Interviewer: The target is the bacterial UPF0311 protein ASE78_17960: MSALTLASLPAPLRSIATQPLFAMRFDVRGPENVGATPGADRRIGVITGGRFEGERLRGEVLDGGSDWQSVRRDGSWTLDVRVVLRTDDGALIGMTYGGVRRGPPEILAALARGEDVDPASYYFRSNPVFETASEKYAWLNGILAIGTGHRFPDGPLYSIFEVL

The starting nanobody, numbered sequentially, is: QVQLQESGGGLVQAGGSLRLSCAASGSSISSNDVGWYRQAPGKQRELLASISSVFVIYYADSVKDRFTISRDNAKNTVYLQINSLKPEDTAVYYCNSANFWNLGPVETYWGQGTQVTVSS

Predicted starting complex, target first:
Amino acid sequence: MSALTLASLPAPLRSIATQPLFAMRFDVRGPENVGATPGADRRIGVITGGRFEGERLRGEVLDGGSDWQSVRRDGSWTLDVRVVLRTDDGALIGMTYGGVRRGPPEILAALARGEDVDPASYYFRSNPVFETASEKYAWLNGILAIGTGHRFPDGPLYSIFEVL
Amino acid sequence: QVQLQESGGGLVQAGGSLRLSCAASGSSISSNDVGWYRQAPGKQRELLASISSVFVIYYADSVKDRFTISRDNAKNTVYLQINSLKPEDTAVYYCNSANFWNLGPVETYWGQGTQVTVSS
Repeated sequence: MSALTLASLPAPLRSIATQPLFAMRFDVRGPENVGATPGADRRIGVITGGRFEGERLRGEVLDGGSDWQSVRRDGSWTLDVRVVLRTDDGALIGMTYGGVRRGPPEILAALARGEDVDPASYYFRSNPVFETASEKYAWLNGILAIGTGHRFPDGPLYSIFEVL
Repeated sequence: QVQLQESGGGLVQAGGSLRLSCAASGSSISSNDVGWYRQAPGKQRELLASISSVFVIYYADSVKDRFTISRDNAKNTVYLQINSLKPEDTAVYYCNSANFWNLGPVETYWGQGTQVTVSS
């Protein structure tokens, strides 16, 4: 190795591949606006339900989760989500993720007005991790995932991918 | 519930200035995104400026050099300074407060409006 660049690394270290895992949406209550604290401008969403749908697993989002959102000084948003998934065949899966939503001020203003904007016009990404005691879904314990999303007028729709 | 009251409109000569206020009651709007709109007779309501809870600002191209939006969270009030007024600026000016969050529908509130009339 002559230099520390991505191009100089062994081939498996030069890129990351993914494959689809599931789409997800929430049923929600809120927001609970804690407001501008010394550490964050905090907004808490209560997750009361929802669905996830993918080829290898599908089911419902259980009541009791939350998203501890923050708005940062540059107008970007962060997520801090904790939910339980139940598959249609009865397995329980813990799912936690952070995330970032940022974009041009005009696009962020349109989102704040409840307008539908092009998903490609801004950045919305998440980093889910999973845990389960289910034998069938135990492979989730050994993966990392990434998500994309789009903020529709009535809330986000997530598209989650397994990192290979 | 949030109630919004616009004030500061009136009759002004071309080239003049006004300061519009949007005072909120019922609940704090410090977490809300606030926008100023106007609607002239026979026209659609148009967005002029917005300011987020963290002071990120947007201006429509038609007004960006003449209008200034600001907020005072201690007074639960958002302002629009409108300078170099033209007869074409004659309209009812409205404020809108949006309680934006990532998870669900955006709850919005409108004021009743304040008339701005610019004479030549």

Designer: All structures and binding effects here are computed rather than measured, and may be mistaken.

Interviewer: What does D33L/G104F do?

Designer: It is expected to hurt badly. In the parent, Asp33 in CDR1 rests against the target's Ala112, and the backbone of Gly104 in CDR3 hydrogen-bonds to the target's Arg151. The mutant has no reliable placement. A phenyl ring may not fit where glycine sat, but either mutation could be responsible.

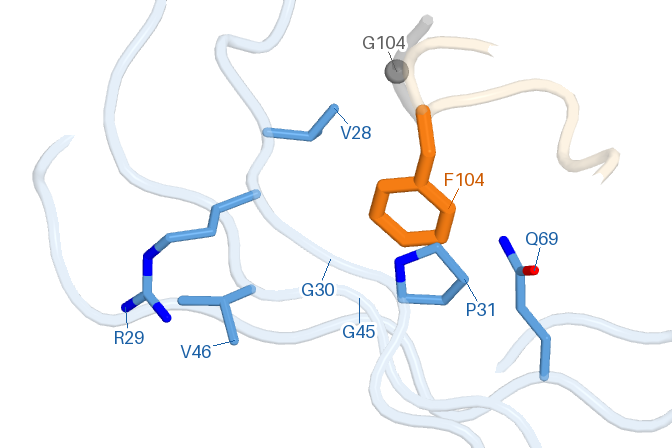
G104F near target Val28, Gly30 and Pro31, with the old side chain gray, the new orange and target residues blue. In every panel, a dashed line is a polar contact in that particular model; the text goes by what most predictions agree on, which may be fewer bonds.

Interviewer: And D33Y/S53Y?

Designer: The calculation strongly disfavors it and finds no convincing complex. Ser53 in CDR2 hydrogen-bonds to the target's Arg43, and a much longer tyrosine might spoil that geometry. The two tyrosines cannot be judged separately here.

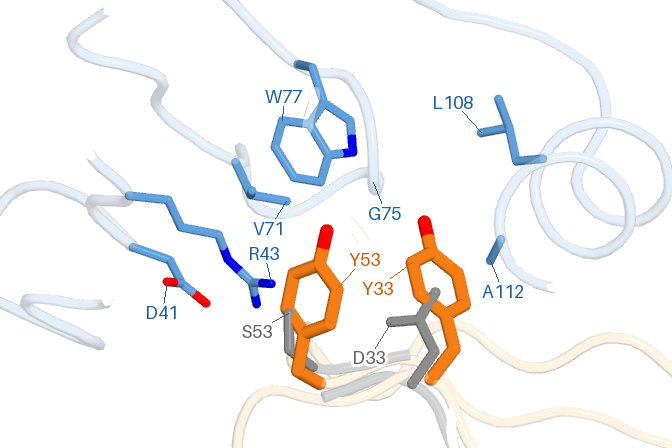
D33Y/S53Y with target Arg43, Trp77 and Ala112.

Interviewer: What about S31R/W101A/G104D?

Designer: This is expected to hurt greatly, and its binding mode is uncertain. The parent's Trp101 in CDR3 covers the target's stretch from Val28 to Pro31, which alanine is too small to do. In CDR1, Ser31 bonds through its backbone to target Arg43, so an arginine might also bring repulsion.

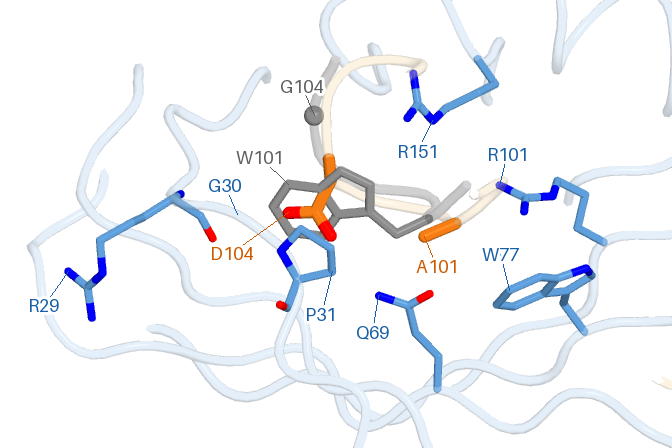
W101A/G104D with target Arg29, Pro31 and Arg151.

Interviewer: How does V54I/N99G/F100W fare?

Designer: It is heavily disfavored by the calculation. In the parent, Val54 in CDR2 touches target Val71. In CDR3, Asn99 hydrogen-bonds to target Asn33, while Phe100 lies among target residues including Trp77, Leu111 and Ala112. Tryptophan may crowd that space, though without a dependable model this is conjecture.

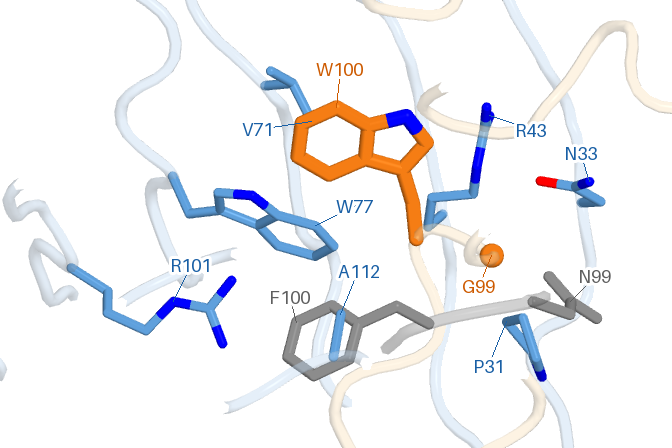
N99G/F100W with target Asn33, Arg43 and Trp77.

Interviewer: What happens with D33I/G104A?

Designer: The calculation strongly disfavors this pair and cannot settle on a placement. Alanine adds only a methyl group, so the loop may need glycine's backbone freedom at 104. The branched isoleucine could equally be a poor neighbor for target Ala112.

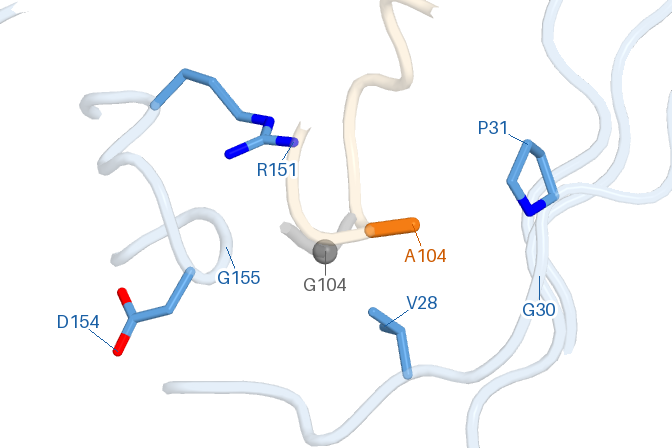
G104A with target Val28, Pro31 and Arg151.

Interviewer: And D33N/L103P?

Designer: It is expected to hurt severely, again with no trustworthy complex. The parent's Leu103 in CDR3 nestles against target Phe26, Val28, Gly45 and Asp67. Proline restricts the backbone and might distort the loop, although the loss of charge at 33 comes with it.

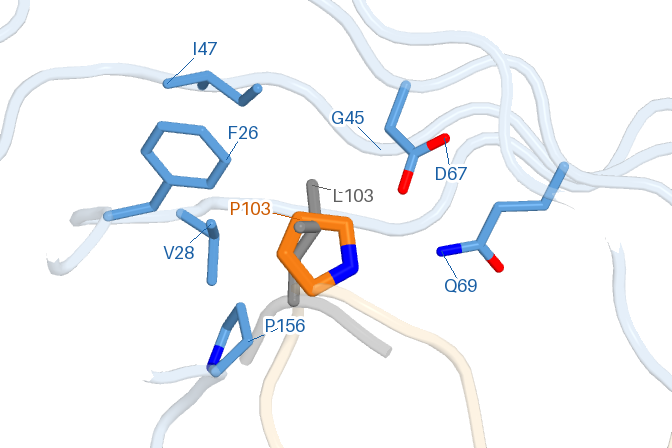
L103P with target Phe26, Val28 and Asp67.

Interviewer: What does S31N/N102D/L103I do?

Designer: The calculation disfavors it. The binder's Asn31 keeps serine's contacts, and Ile103 keeps leucine's while also reaching target Ile47 and Pro156. In CDR3, Asp102 gains a salt bridge to target Arg101 but sits close to the negative Asp67. That repulsion may outweigh the gain, so the starting design remains the parent.

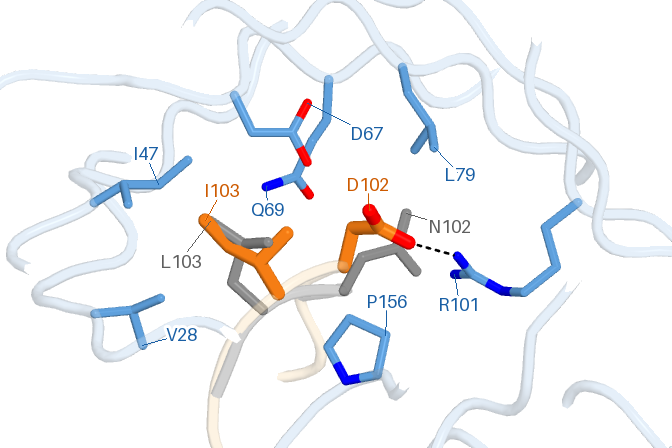
N102D/L103I with target Asp67, Arg101 and Ile47.

Interviewer: How about N99L/F100G?

Designer: This is expected to help, and it becomes the parent. Leu99 trades asparagine's hydrogen bond for packing on target Pro31, Asn33 and Arg43, while the binder's Ser31 now hydrogen-bonds to Asn33. Gly100 gives up the ring's packing but retains the backbone bond to Arg43. Perhaps the loop settles more easily without the ring, or leucine's packing makes up for its loss.

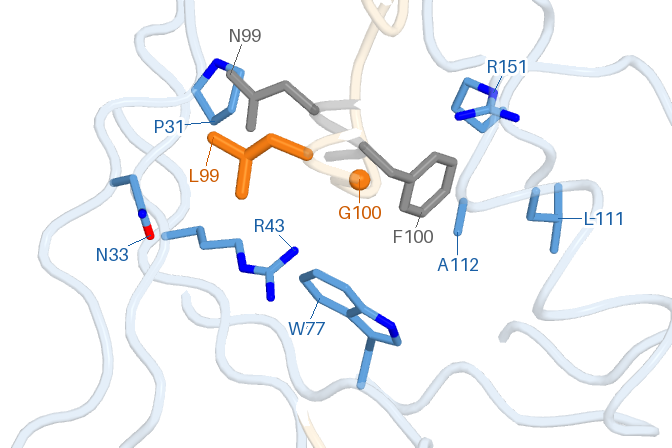
N99L/F100G with target Pro31, Asn33, Arg43 and Trp77.

Interviewer: What comes of D33Y/L103M?

Designer: The calculation favors it, so both mutations carry forward. Where aspartate touched only Ala112, Tyr33 lies along the target helix at Leu108, Ala109 and Ala112 and hydrogen-bonds to Trp77. An aromatic ring with a polar tip suits that mostly nonpolar patch. Met103 packs much as leucine did, exchanging target Gly45 for Phe26.

D33Y was disfavored earlier, but alongside S53Y and with Phe100 present. Since Phe100 also touched Trp77 and Ala112, its removal may have made room.

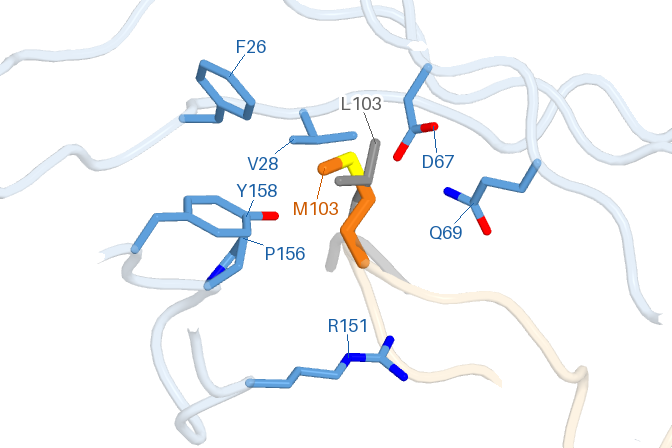
L103M with target Phe26, Val28, Asp67 and Pro156.

Interviewer: And Y33G/I57V/V106T?

Designer: That is expected to hurt a great deal. Gly33 makes no lasting contact, and the binder's Asn96 and Ala98 also lose their hold on the helix. In CDR3, Val106 lay against target Arg113 and Gly114, whereas threonine touches Pro31. Position 57 in CDR2 only grazes target Pro105 either way, so the lost helix contacts seem the likelier cause.

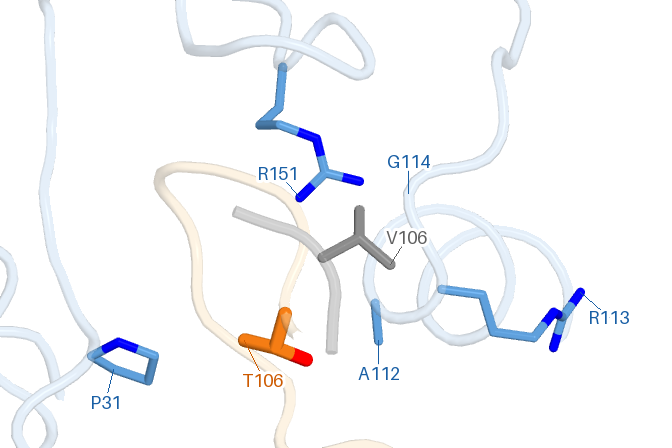
V106T with target Pro31, Arg113 and Gly114.

Interviewer: What about M103G/E107Y/T108N, all in CDR3?

Designer: It is favored by the calculation and takes over as the parent. Gly103 sheds methionine's packing but makes a backbone hydrogen bond to target Arg151. The neighboring Asn102 now reaches target Phe124 and Pro156 and hydrogen-bonds to Tyr158.

Glu107 had no stable partner, but tyrosine bonds to the target's Gly30 backbone. Thr108 merely brushed target Arg113, while asparagine packs against it and bonds to its backbone. Together these gains appear to outweigh losses such as the bond from Ser53 to Arg43.

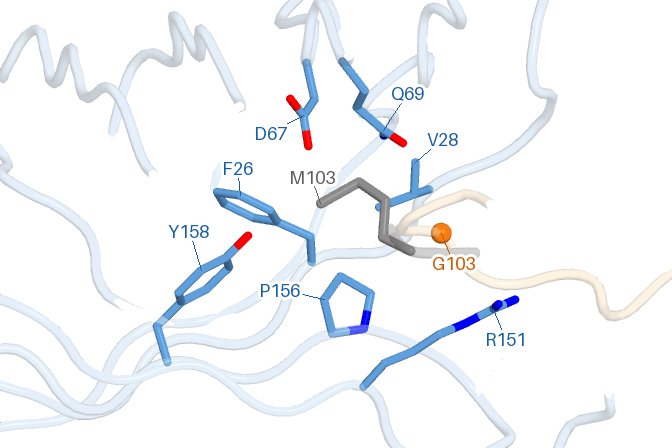
M103G with target Phe26, Val28, Arg151 and Pro156.

Interviewer: How does G100Y/N102Q do?

Designer: The calculation disfavors it by a wide margin. Tyr100 packs on target Val71, Trp77 and Leu108, but the binder's Tyr33 loses its contacts with Trp77 and Ala112, suggesting that the rings compete for space. The longer Gln102 touches target Arg101 and gives up Phe124, Pro156 and Tyr158.

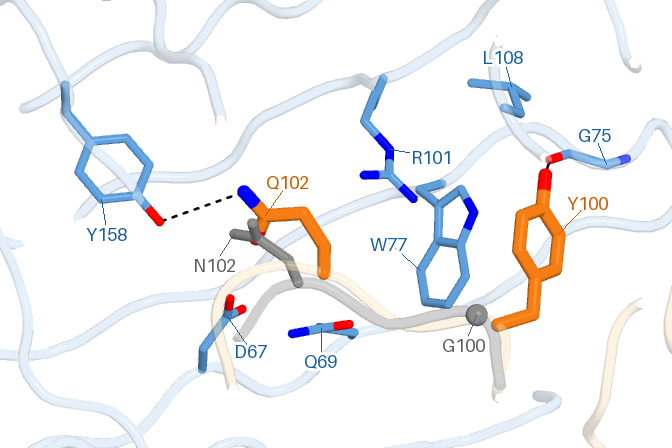
G100Y/N102Q with target Trp77, Arg101, Leu108 and Tyr158.

Interviewer: And S31N/Y58I/G104E?

Designer: It is expected to hurt substantially, and no reliable complex emerges. In the parent, Ser31 hydrogen-bonds to target Asn33, Tyr58 in CDR2 rests on target Glu106, and Gly104 now pairs backbone to backbone with target Val28. Such a close approach may leave little room for glutamate, though the other mutations could contribute.

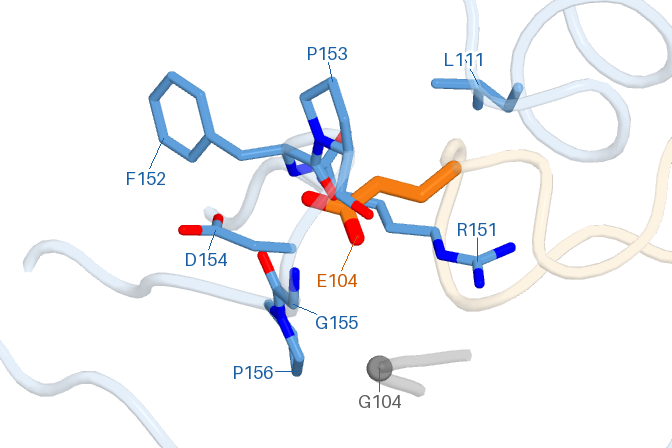
G104E laid onto the parent's pose, with target Arg151, Pro153 and Asp154.

Interviewer: What does L99D/W101Y/G103W do?

Designer: This mutant is disfavored by the calculation. Asp99 hydrogen-bonds to target Asn33, and Tyr101 bonds to Asp67 but loses tryptophan's contacts with Arg29, Gly30 and Arg151. Trp103 packs on target Phe124, Pro156 and Tyr158, apparently intruding on the binder's Asn102, which loses Phe124 and its backbone bond to Gln69. Gly100 also loses its bond to Arg43. The new contacts seem not to repay the disturbed loop.

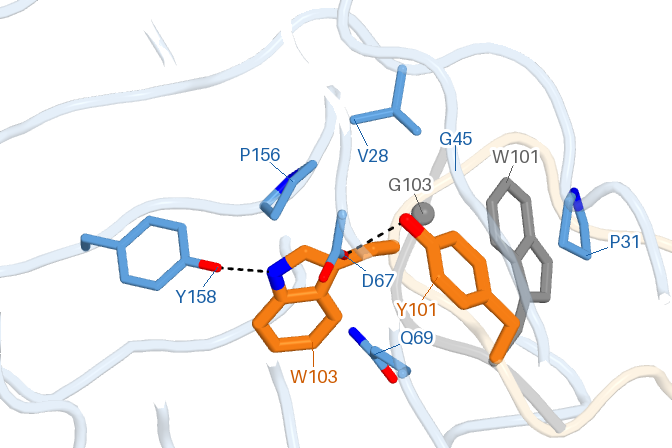
W101Y/G103W with target Val28, Asp67, Pro156 and Tyr158.

Interviewer: What about G104W/P105D?

Designer: It is expected to hurt considerably. Trp104 loses glycine's backbone pairing with target Val28 and only skims Arg151. The parent's Pro105, also in CDR3, bonded through its backbone to Arg151, whereas aspartate finds no lasting partner. Leu99, Gly100 and Trp101 lose contacts too, suggesting that the loop needs its glycine, its proline or both to keep its shape.

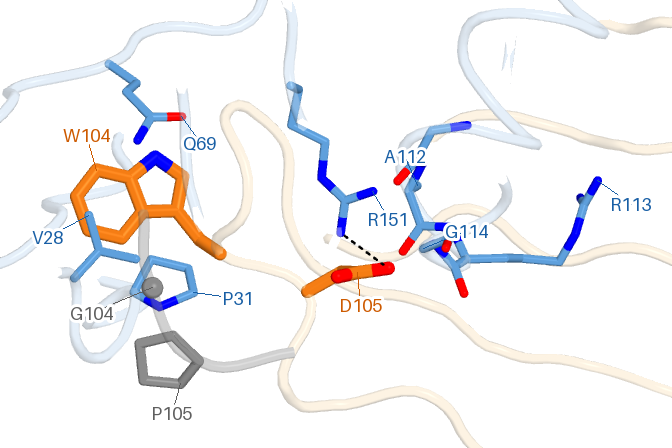
G104W/P105D with the parent laid onto the mutant's pose, near target Val28, Pro31 and Arg151.

Interviewer: Which design comes out best overall?

Designer: The one carrying D33Y/N99L/F100G/L103G/E107Y/T108N relative to the start. The calculation favors it greatly over the starting design and is confident of its interface.

Its sequence is: QVQLQESGGGLVQAGGSLRLSCAASGSSISSNYVGWYRQAPGKQRELLASISSVFVIYYADSVKDRFTISRDNAKNTVYLQINSLKPEDTAVYYCNSALGWNGGPVYNYWGQGTQVTVSS

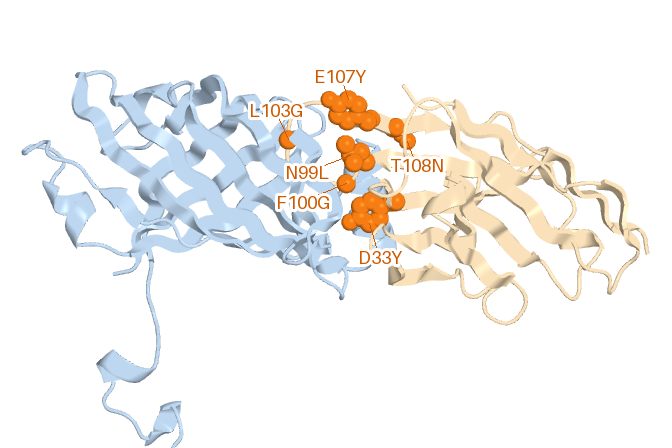
The whole final complex, with the target pale blue, the binder pale orange and side chains that differ from the start as orange spheres.

Interviewer: What does this target want from a binder?

Designer: The predictions favor a glycine-rich CDR3 whose backbone hydrogen-bonds to target Val28, Arg43, Gln69 and Arg151, with glycines at 100, 103 and 104 and proline at 105. Its side chains are Leu99 on Pro31, a broad Trp101 across Val28 to Pro31, and a short, neutral Asn102 reaching Tyr158. Polar groups on Tyr107 and Asn108 engage the target's backbone. In CDR1, the favored pattern is a small Ser31 by target Asn33 and an aromatic Tyr33 between Trp77 and the helix.

The predictions argue against replacing Gly104, shrinking Trp101, putting negative charge at 102 near target Asp67, or crowding Tyr33 with a ring at 100. Every mutant combines mutations, so these preferences for individual positions remain inferences.